Substitutions in a minibinder against a Rab family protein from Oscillatoriales

The target was a Rab family protein from Oscillatoriales, possibly a single domain of it.

Target sequence: MVKGNLLSRWWGVTMMGIMISLTGSISPVSVLAESDSSDPSETYTTIMDWCLNRENLSPDARYTVQLILREAGTFNCARASENLLNLNRLDLNTSLIRDVAPLGSLTNLTELRLMNNRISDISPLANLTNLENLDLSYNLLTDVSALGELMNLRVLNLSYNQINDVSSLNNLSRLNELNLNHNNISNISSLSSLERITYLFVRHNPIADQTCPISPRFICQF

The binder was a 91-residue minibinder with this starting sequence: MPLTEEDKKLVEKMMKIAEKFGPKYAEKLNKALEEYLETGDEDKYRKDVNKIAAEVVEDPDLDMPEEEKEKEFFEYFRFLNELTARRRKRR

Predicted structure:
């Protein structure tokens, strides 16, 4: 579905850069004709592009971009992009975030805190493969399969969500701490490969068989 | 990579906890730690410690209640996590 987007992004980035640098403003017809407002999965790959297109984004995505620019200390897209190259840690706890797609462009992050937001779709975070610490507690998560790509994770907090399937987390062989408290998990047997884990919190889940799949068994804190 | 003074303090605390499990397990834990400090292989180190912890918990001859074994290992893990994080930052 997005193969044409790769080619159009390549050409579009080149042509759009020229057009934007020449005029500084876009006609209403040109904006409407080139706006992809009907694409709910709109993705840019760089923070520069998220920033340059921020007025055409959904309100939720634009809000997240504005938070990122605030962390960069500037709303100038070129300067923000440059400043964000050095950003390894981002704390956006309790920020009313719904759309994390712009955060997927911050690929140098090693720590991301998103506690107490309104996030339900974390598929854009699969790009953040340098993450070592991720806090997604107190959100609206059900599907965490995107986290299976984050092979450098050592500390992962998923407490206070609506998760029931954690099988994708078994790929995270570097995990030292995993917090799954207060979810809807009935089975953790899929987590048997987490051989480096020292803390696994699974309290307040509907787990009938409290057999720990990890040795020693006290690592599982029911 | 040489031990900083803070590394030495963490190592000393970990060795003191290891002694509580008796000479057999103290030797195993300290050997795993020494190999990590020499090689930098954190992944092997963590797997080795978890295996040793499982042996300690399942050892009927060790005169220590299971709850106390678990408490001591949670403290050991806390120092282990701090030591390994500090050494990763220096690389």
């Amino acid at each position: 579905m997005v193969k044409g987007n790769l080619l159009s992004r390549w050409w579009g980035v080149t042509m759009m850069g020229i057009m934007i640098s020449l005029t500084g403003s876009i006609s209403p017809v040109s904006v409407l004709a080139e706006s992809d407002s009907s694409d709910p999965s709109e993705t840019y790959t760089t923070i520069m592009d998220w920033c340059l297109n921020r007025e055409n984004l959904s309100p939720d995505a634009r809000y997240t971009v504005q938070l990122i620019l605030r962390e960069a200390g500037t709303f100038n897209c070129a300067r923000a992009s440059e400043n964000l190259l050095n950003l390894n840690r981002l704390d956006l706890n309790t920020s009313l975030i719904r759309d994390v797609a712009p955060l997927g462009s911050l690929t140098n992050l090693t720590e991301l805190r998103l506690m107490n937001n309104r996030i339900s779709d974390i598929s854009p975070l699969a790009n953040l493969t340098n993450l070592e610490n991720l806090d997604l507690s107190y959100n609206l998560l059900t599907d965490v399969s995107a986290l299976g790509e984050l092979m450098n994770l050592r500390v992962l907090n998923l407490s206070y969500n609506q998760i029931n399937d954690v099988s994708s987390l078994n790929n995270l062989s570097r995990l030292n701490e995993l917090n799954l408290n207060h979810n809807n998990i009935s089975n953790i047997s899929s987590l048997s490969s987490l051989e480096r884990i020292t803390y696994l919190f699974v309290r307040h889940n509907p787990i009938a068989d409290q057999t720990c799949p990890i040795s020693p068994r006290f690592i599982c804190q029911f | 990579m040489p031990l900083t003074e803070e590394d030495k303090k963490l190592v000393e605390k970990m060795m003191k906890i290891a002694e509580k499990f008796g000479p057999k397990y103290a030797e195993k834990l300290n050997k795993a730690l020494e190999e990590y400090l020499e090689t930098g292989d954190e992944d092997k180190y963590r797997k080795d410690v978890n295996k040793i912890a499982a042996e300690v918990v399942e050892d009927p001859d060790l005169d220590m209640p299971e709850e106390e074994k678990e408490k001591e290992f949670f403290e050991y893990f806390r120092f282990l996590n701090e030591l390994t994080a500090r050494r990763r930052k220096r690389r």

The target site had a largely hydrophobic part, made of P216, F218, I219 and Y199. Beside it lay polar and charged loop residues, including R154, R174, N176, E195, R196 and T198. The binder faced this surface with helices 3 and 4. All structures and binding effects described here came from computation, not experiment. Each round tested one substitution against the parent sequence, meaning the best design up to that point.

Round 1. E70L, in binder helix 4, caused a large decrease in predicted affinity. E70 had rested against target F218, whereas the leucine variant could not be placed reliably on the target. Leucine would ordinarily suit an aromatic neighbor, so the old contact did not explain the loss.

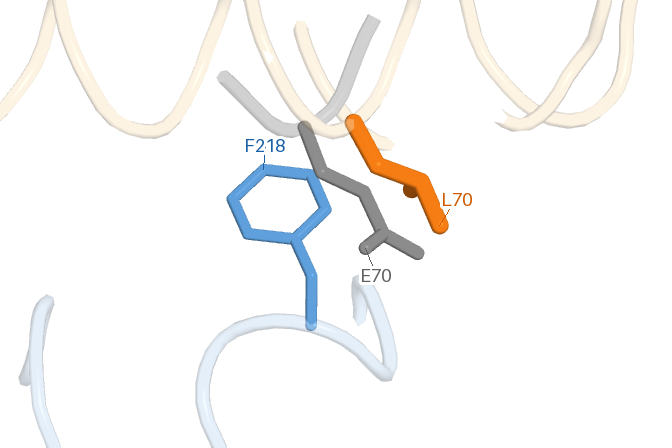
E70L beside target F218, with the old side chain in gray, the new one in orange and target residues in blue. The close-ups each come from a single predicted structure, whose polar contacts are dashed; the text follows the consensus of the predictions, so the two can differ.

Round 2. With F77T, also in helix 4, predicted affinity fell sharply. The phenylalanine had lain against target T198, Y199 and F218, and no dependable binding arrangement emerged with threonine. A short, branched side chain probably could not span the surface that the ring had covered.

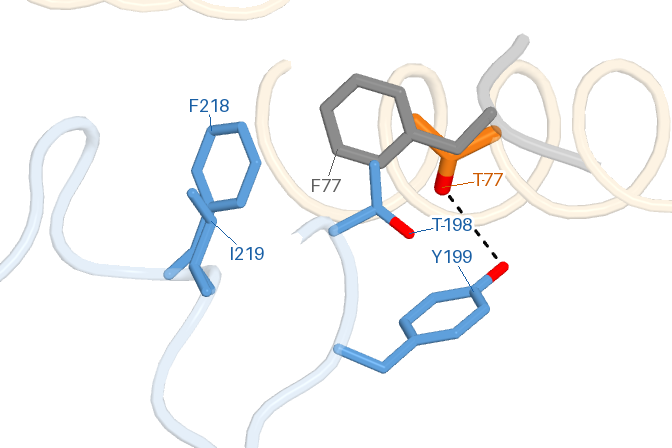
F77T with target T198, Y199, F218 and I219.

Round 3. F77D produced a large drop in predicted affinity. The position of the binder again became uncertain. Aspartate removed the ring that had met target T198, Y199 and F218, and it would also have put a charge into a mostly nonpolar environment, where shedding water is costly.

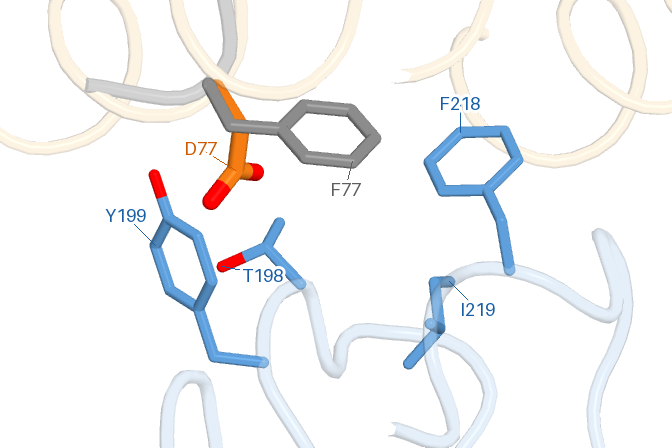
F77D laid onto the earlier design's pose, with target T198, Y199, F218 and I219.

Round 4. R46L, in helix 3, decreased predicted affinity. R46 had hydrogen-bonded to target N176 and leaned against both N176 and R196, although its positive charge sat near target R154. The variant had no trustworthy bound model. Leucine removed the charge, but its shorter reach and lack of a hydrogen-bonding group may have cost more.

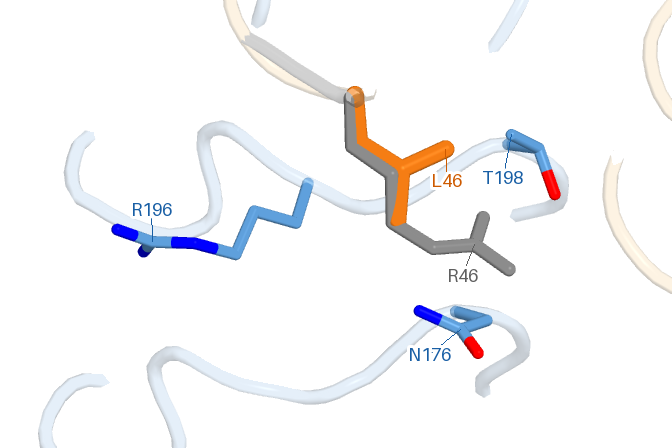
R46L laid onto the earlier design's pose, with target N176, R196 and T198.

Round 5. Predicted affinity was essentially unchanged by A54L in helix 3. Alanine had touched target P216, and leucine reached S215 as well. Elsewhere, binder E42 settled against target R154, binder N81 hydrogen-bonded to target E177, and binder K89 met target R89. The position evidently had room for a larger group, but the added contacts brought no clear benefit, and A54 was kept.

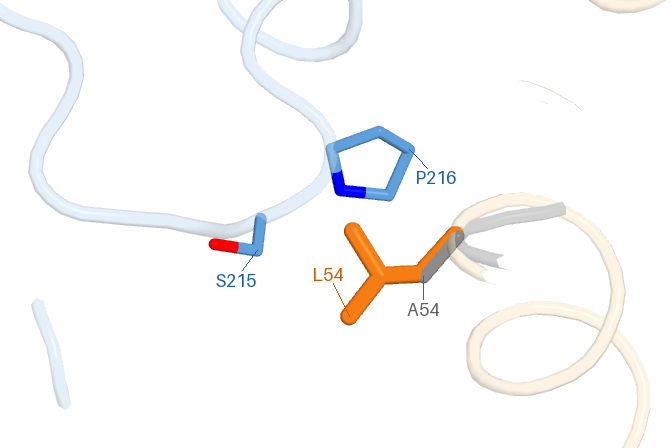
A54L with target S215 and P216, the old binder laid onto the new pose.

Round 6. F77L lowered predicted affinity greatly. Although leucine kept the position hydrophobic, the complex could not be modelled with any certainty. Together with the threonine and aspartate results, this suggested that the surface formed by target T198, Y199 and F218 needed the size or flat shape of the ring, beyond mere hydrophobicity.

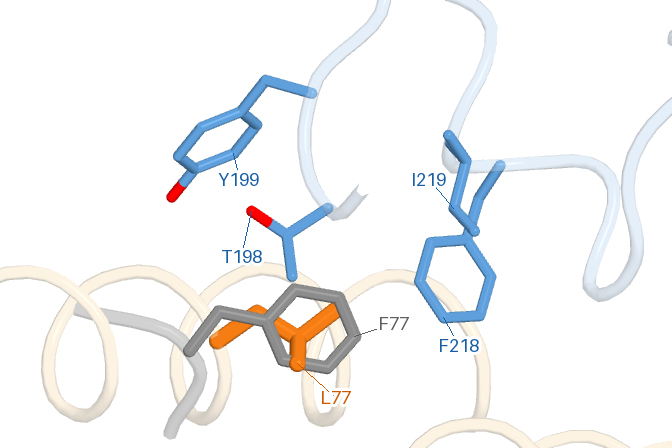
F77L with target T198, Y199, F218 and I219.

Round 7. R88E, near the end of helix 4, gave a large increase in predicted affinity. R88 had pressed against target R154, putting positive charges side by side. Glutamate instead formed salt bridges with target R154 and R174, so a likely repulsion became an attraction. Contacts in helix 3 also shifted: binder E42 gained packing and a salt bridge with target R196, while binder D43 lost its packing there, and binder R46 left target N176 to hydrogen-bond with the R196 backbone. The variant became the parent sequence.

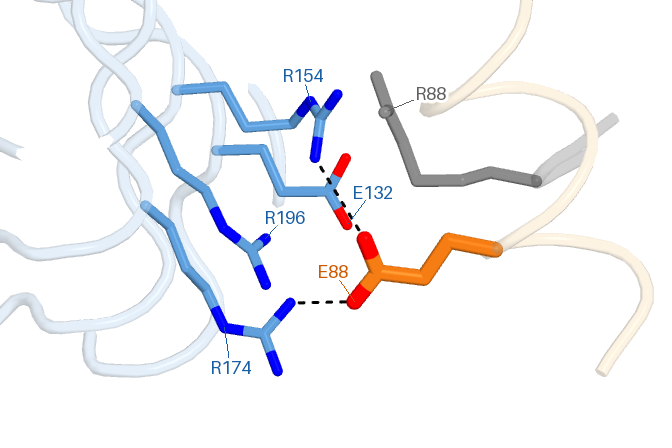
R88E with target E132, R154, R174 and R196.

Round 8. Predicted affinity decreased with T84V in helix 4. Threonine had only grazed target R154, and valine made no consistent contact with the target. The hydrogen bond from binder R46 to the backbone of target R196 also disappeared. Valine has nearly the shape of threonine, so the hydroxyl may have been useful in this polar region, though so faint a contact was weak evidence.

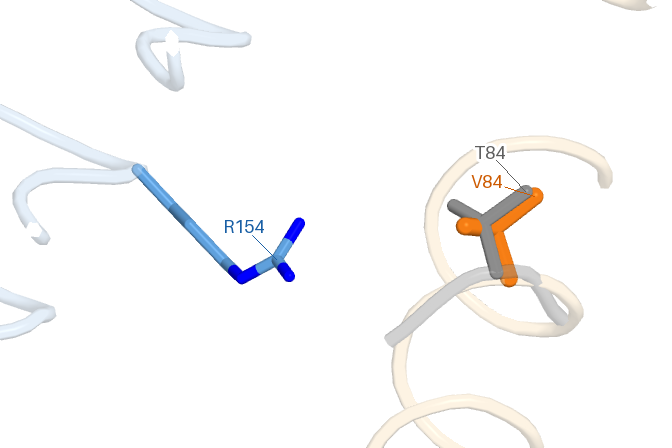
T84V near target R154.

Round 9. T84I reduced predicted affinity. Despite its extra length, isoleucine found no lasting partner to replace the light contact between threonine and target R154. In this parent sequence, a nonpolar group seemed to offer nothing beside the arginine, but the contacts did not fully account for the decrease.

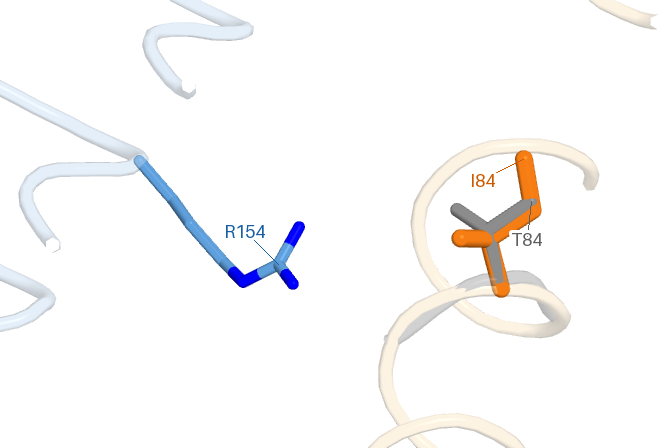
T84I near target R154.

Round 10. D43W, in helix 3, led to a decrease in predicted affinity. Aspartate had formed a salt bridge with target R196. Tryptophan instead lay against target E195 and hydrogen-bonded to it, and binder R46 no longer sat close to target R154. These apparently helpful changes seemed not to compensate for the lost charge pair.

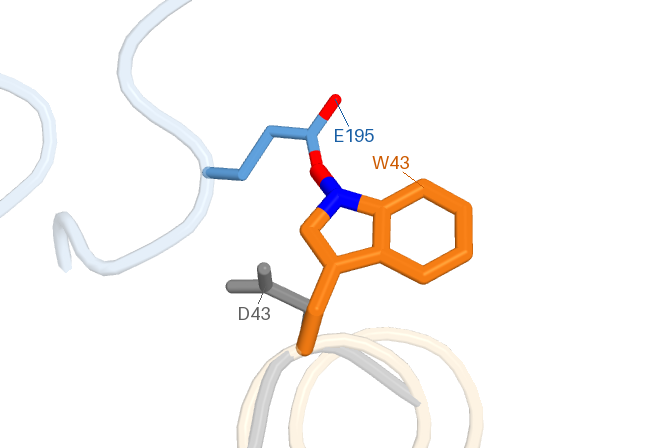
D43W with target E195, the old binder laid onto the new pose.

Round 11. Predicted affinity declined with E88L. The salt bridges to target R154 and R174 gave way to glancing contacts with the same residues. Since both arginine and neutral leucine did worse than glutamate, the benefit at this position probably came at least partly from the negative charge itself. E88 was retained.

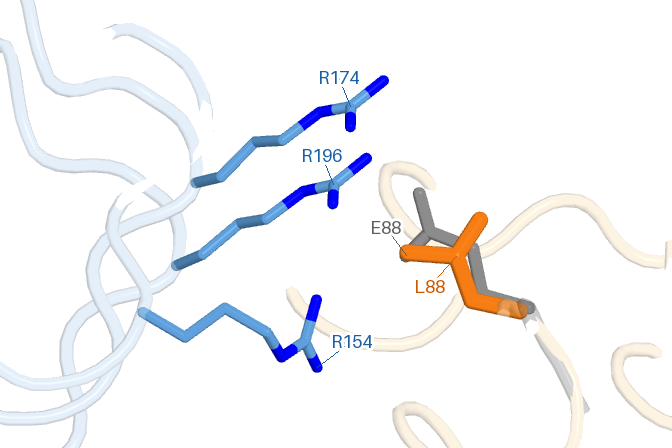
E88L with target R154, R174 and R196.

Round 12. R46Y increased predicted affinity. In the parent sequence, R46 had lain against target R196 and hydrogen-bonded to its backbone, but had carried a positive charge near both R154 and R196. Tyrosine hydrogen-bonded to target N176 and fitted against N176, R196 and T198. Unlike the leucine tried on the starting design, it removed the charge while offering a broad ring and a polar tip, which plausibly explained the gain. Binder K89 now approached the similarly charged target R89. Y46 was carried forward alongside E88.

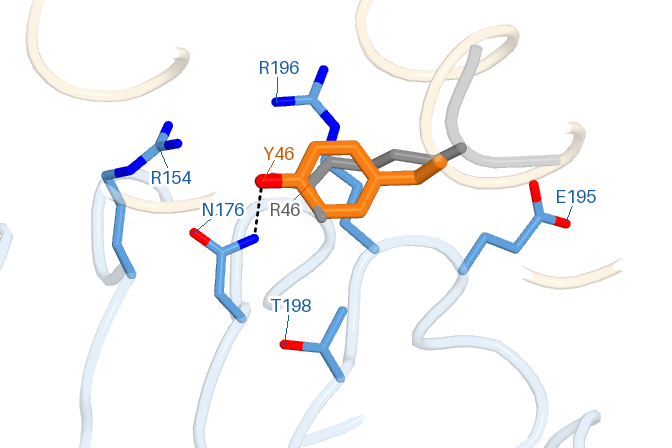
R46Y with target R154, N176, E195, R196 and T198.

Round 13. K89E, at the end of helix 4, made no appreciable difference to predicted affinity. It removed the positive charge near target R89, but the glutamate formed no persistent interaction of its own. In contrast to position 88, charge reversal here produced no salt bridge, perhaps because this peripheral side chain could turn toward solvent. K89 stayed.

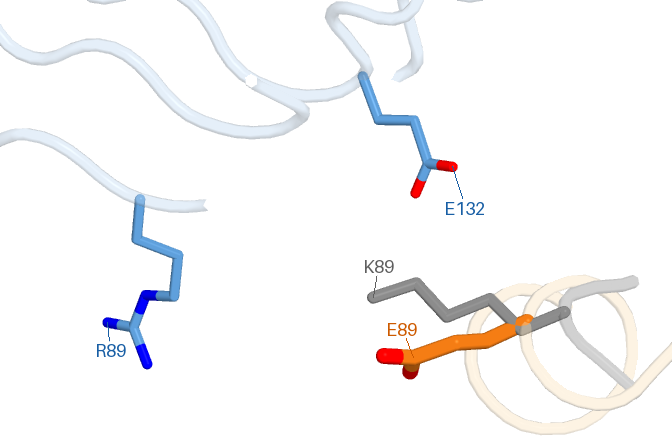
K89E with target R89 and E132.

Round 14. T84V, now tested in the parent sequence containing Y46, left predicted affinity about level. T84 had by then acquired a hydrogen bond to target R154, whereas valine only brushed target R196. Binder E88 exchanged its salt bridge with target R174 for one with R196, binder E42 lost its bridge to R196, and binder Y46 lost its packing against target N176. The contacts did not explain why these losses were tolerated. The effect of valine appeared to depend on the surrounding sequence, and T84 was kept.

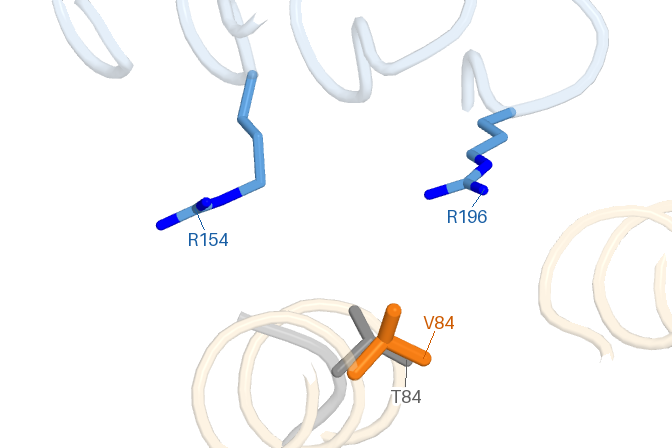
T84V with target R154 and R196.

Round 15. Predicted affinity rose with N50K in helix 3. Asparagine had hydrogen-bonded to the backbone of target E195 and I197 in the starting design, but in the current parent sequence it only rested against target P216. Lysine restored those hydrogen bonds while lying along P216 and I219, and binder F77 also gained contact with target I219. The long side chain probably served both surfaces, with its hydrocarbon stem on the nonpolar residues and its amino group reaching backbone carbonyls. K50 joined the parent sequence.

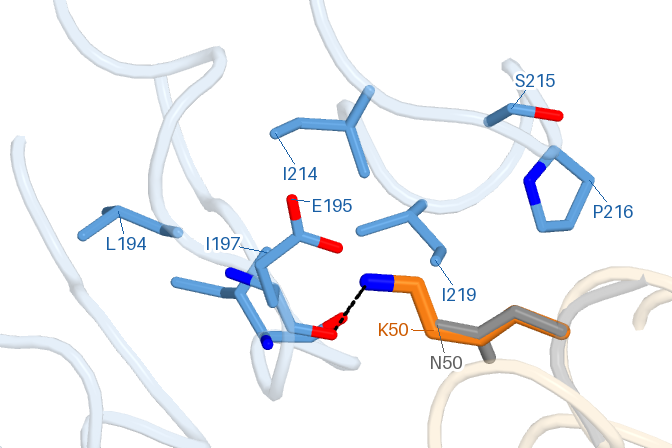
N50K with target L194, E195, I197, I214, S215, P216 and I219, the old binder laid onto the new pose.

Round 16. R78L, in helix 4, decreased predicted affinity. The backbone hydrogen bond between this position and target Y199 survived, as it did not require a particular side chain. However, binder F74 and F77 both lost contact with target I219. The cost may therefore have come indirectly, through looser aromatic packing, although the contacts did not show how leucine caused it. R78 was retained.

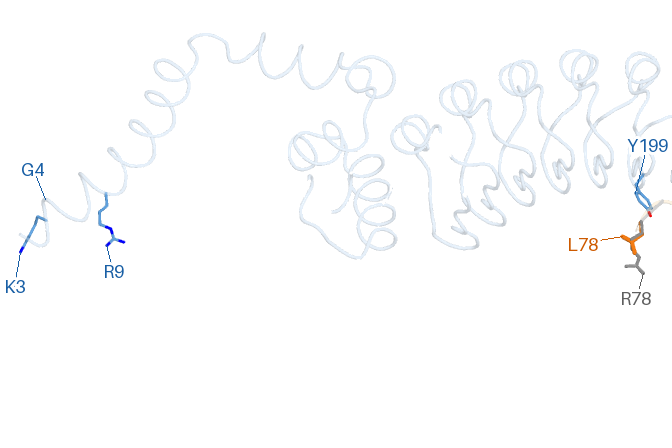
R78L with target K3, G4, R9 and Y199.

The best design overall was the parent sequence from round 15, carrying R46Y, N50K and R88E. Its predicted affinity was far higher than that of the starting design, and its interface was modelled with confidence.

Final sequence: MPLTEEDKKLVEKMMKIAEKFGPKYAEKLNKALEEYLETGDEDKYYKDVKKIAAEVVEDPDLDMPEEEKEKEFFEYFRFLNELTARREKRR

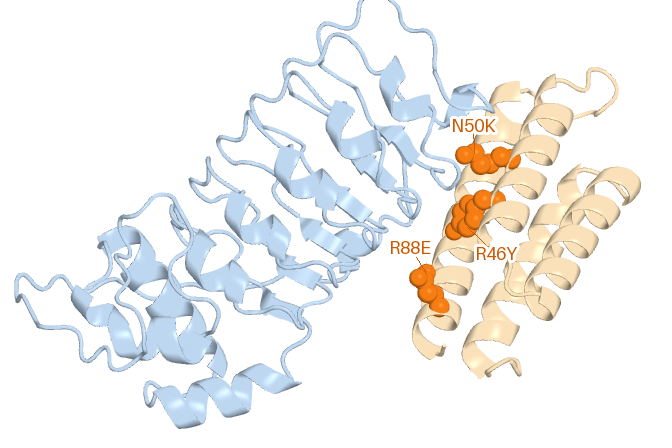
The whole final complex, with the target in pale blue, the binder in pale orange and the side chains that differ from the start as orange spheres.

On the hydrophobic part of this target, the predictions favored an aromatic ring at binder position 77, covering target T198, Y199, F218 and I219. Threonine, aspartate and leucine were all very costly there. Binder F73, F74, A53 and V57 added to the packing around target F218, but were never varied. The predictions also favored keeping E70 and R78 over leucine, and a long hydrogen-bond donor at position 50 to reach the backbone of target E195 and I197.

Around target R154, R174 and R196, they favored acidic side chains, most clearly E88 and D43, with the untested E42 also forming salt bridges. Position 46 did best with a neutral aromatic residue able to hydrogen-bond to target N176, and threonine at position 84 matched or beat its nonpolar replacements. Positions 54 and 89 tolerated the substitutions tried, and K89 ultimately paired with target E132. The predictions argued against shrinking F77, placing positive charge at positions 46 and 88, and trading salt bridges for hydrophobic bulk.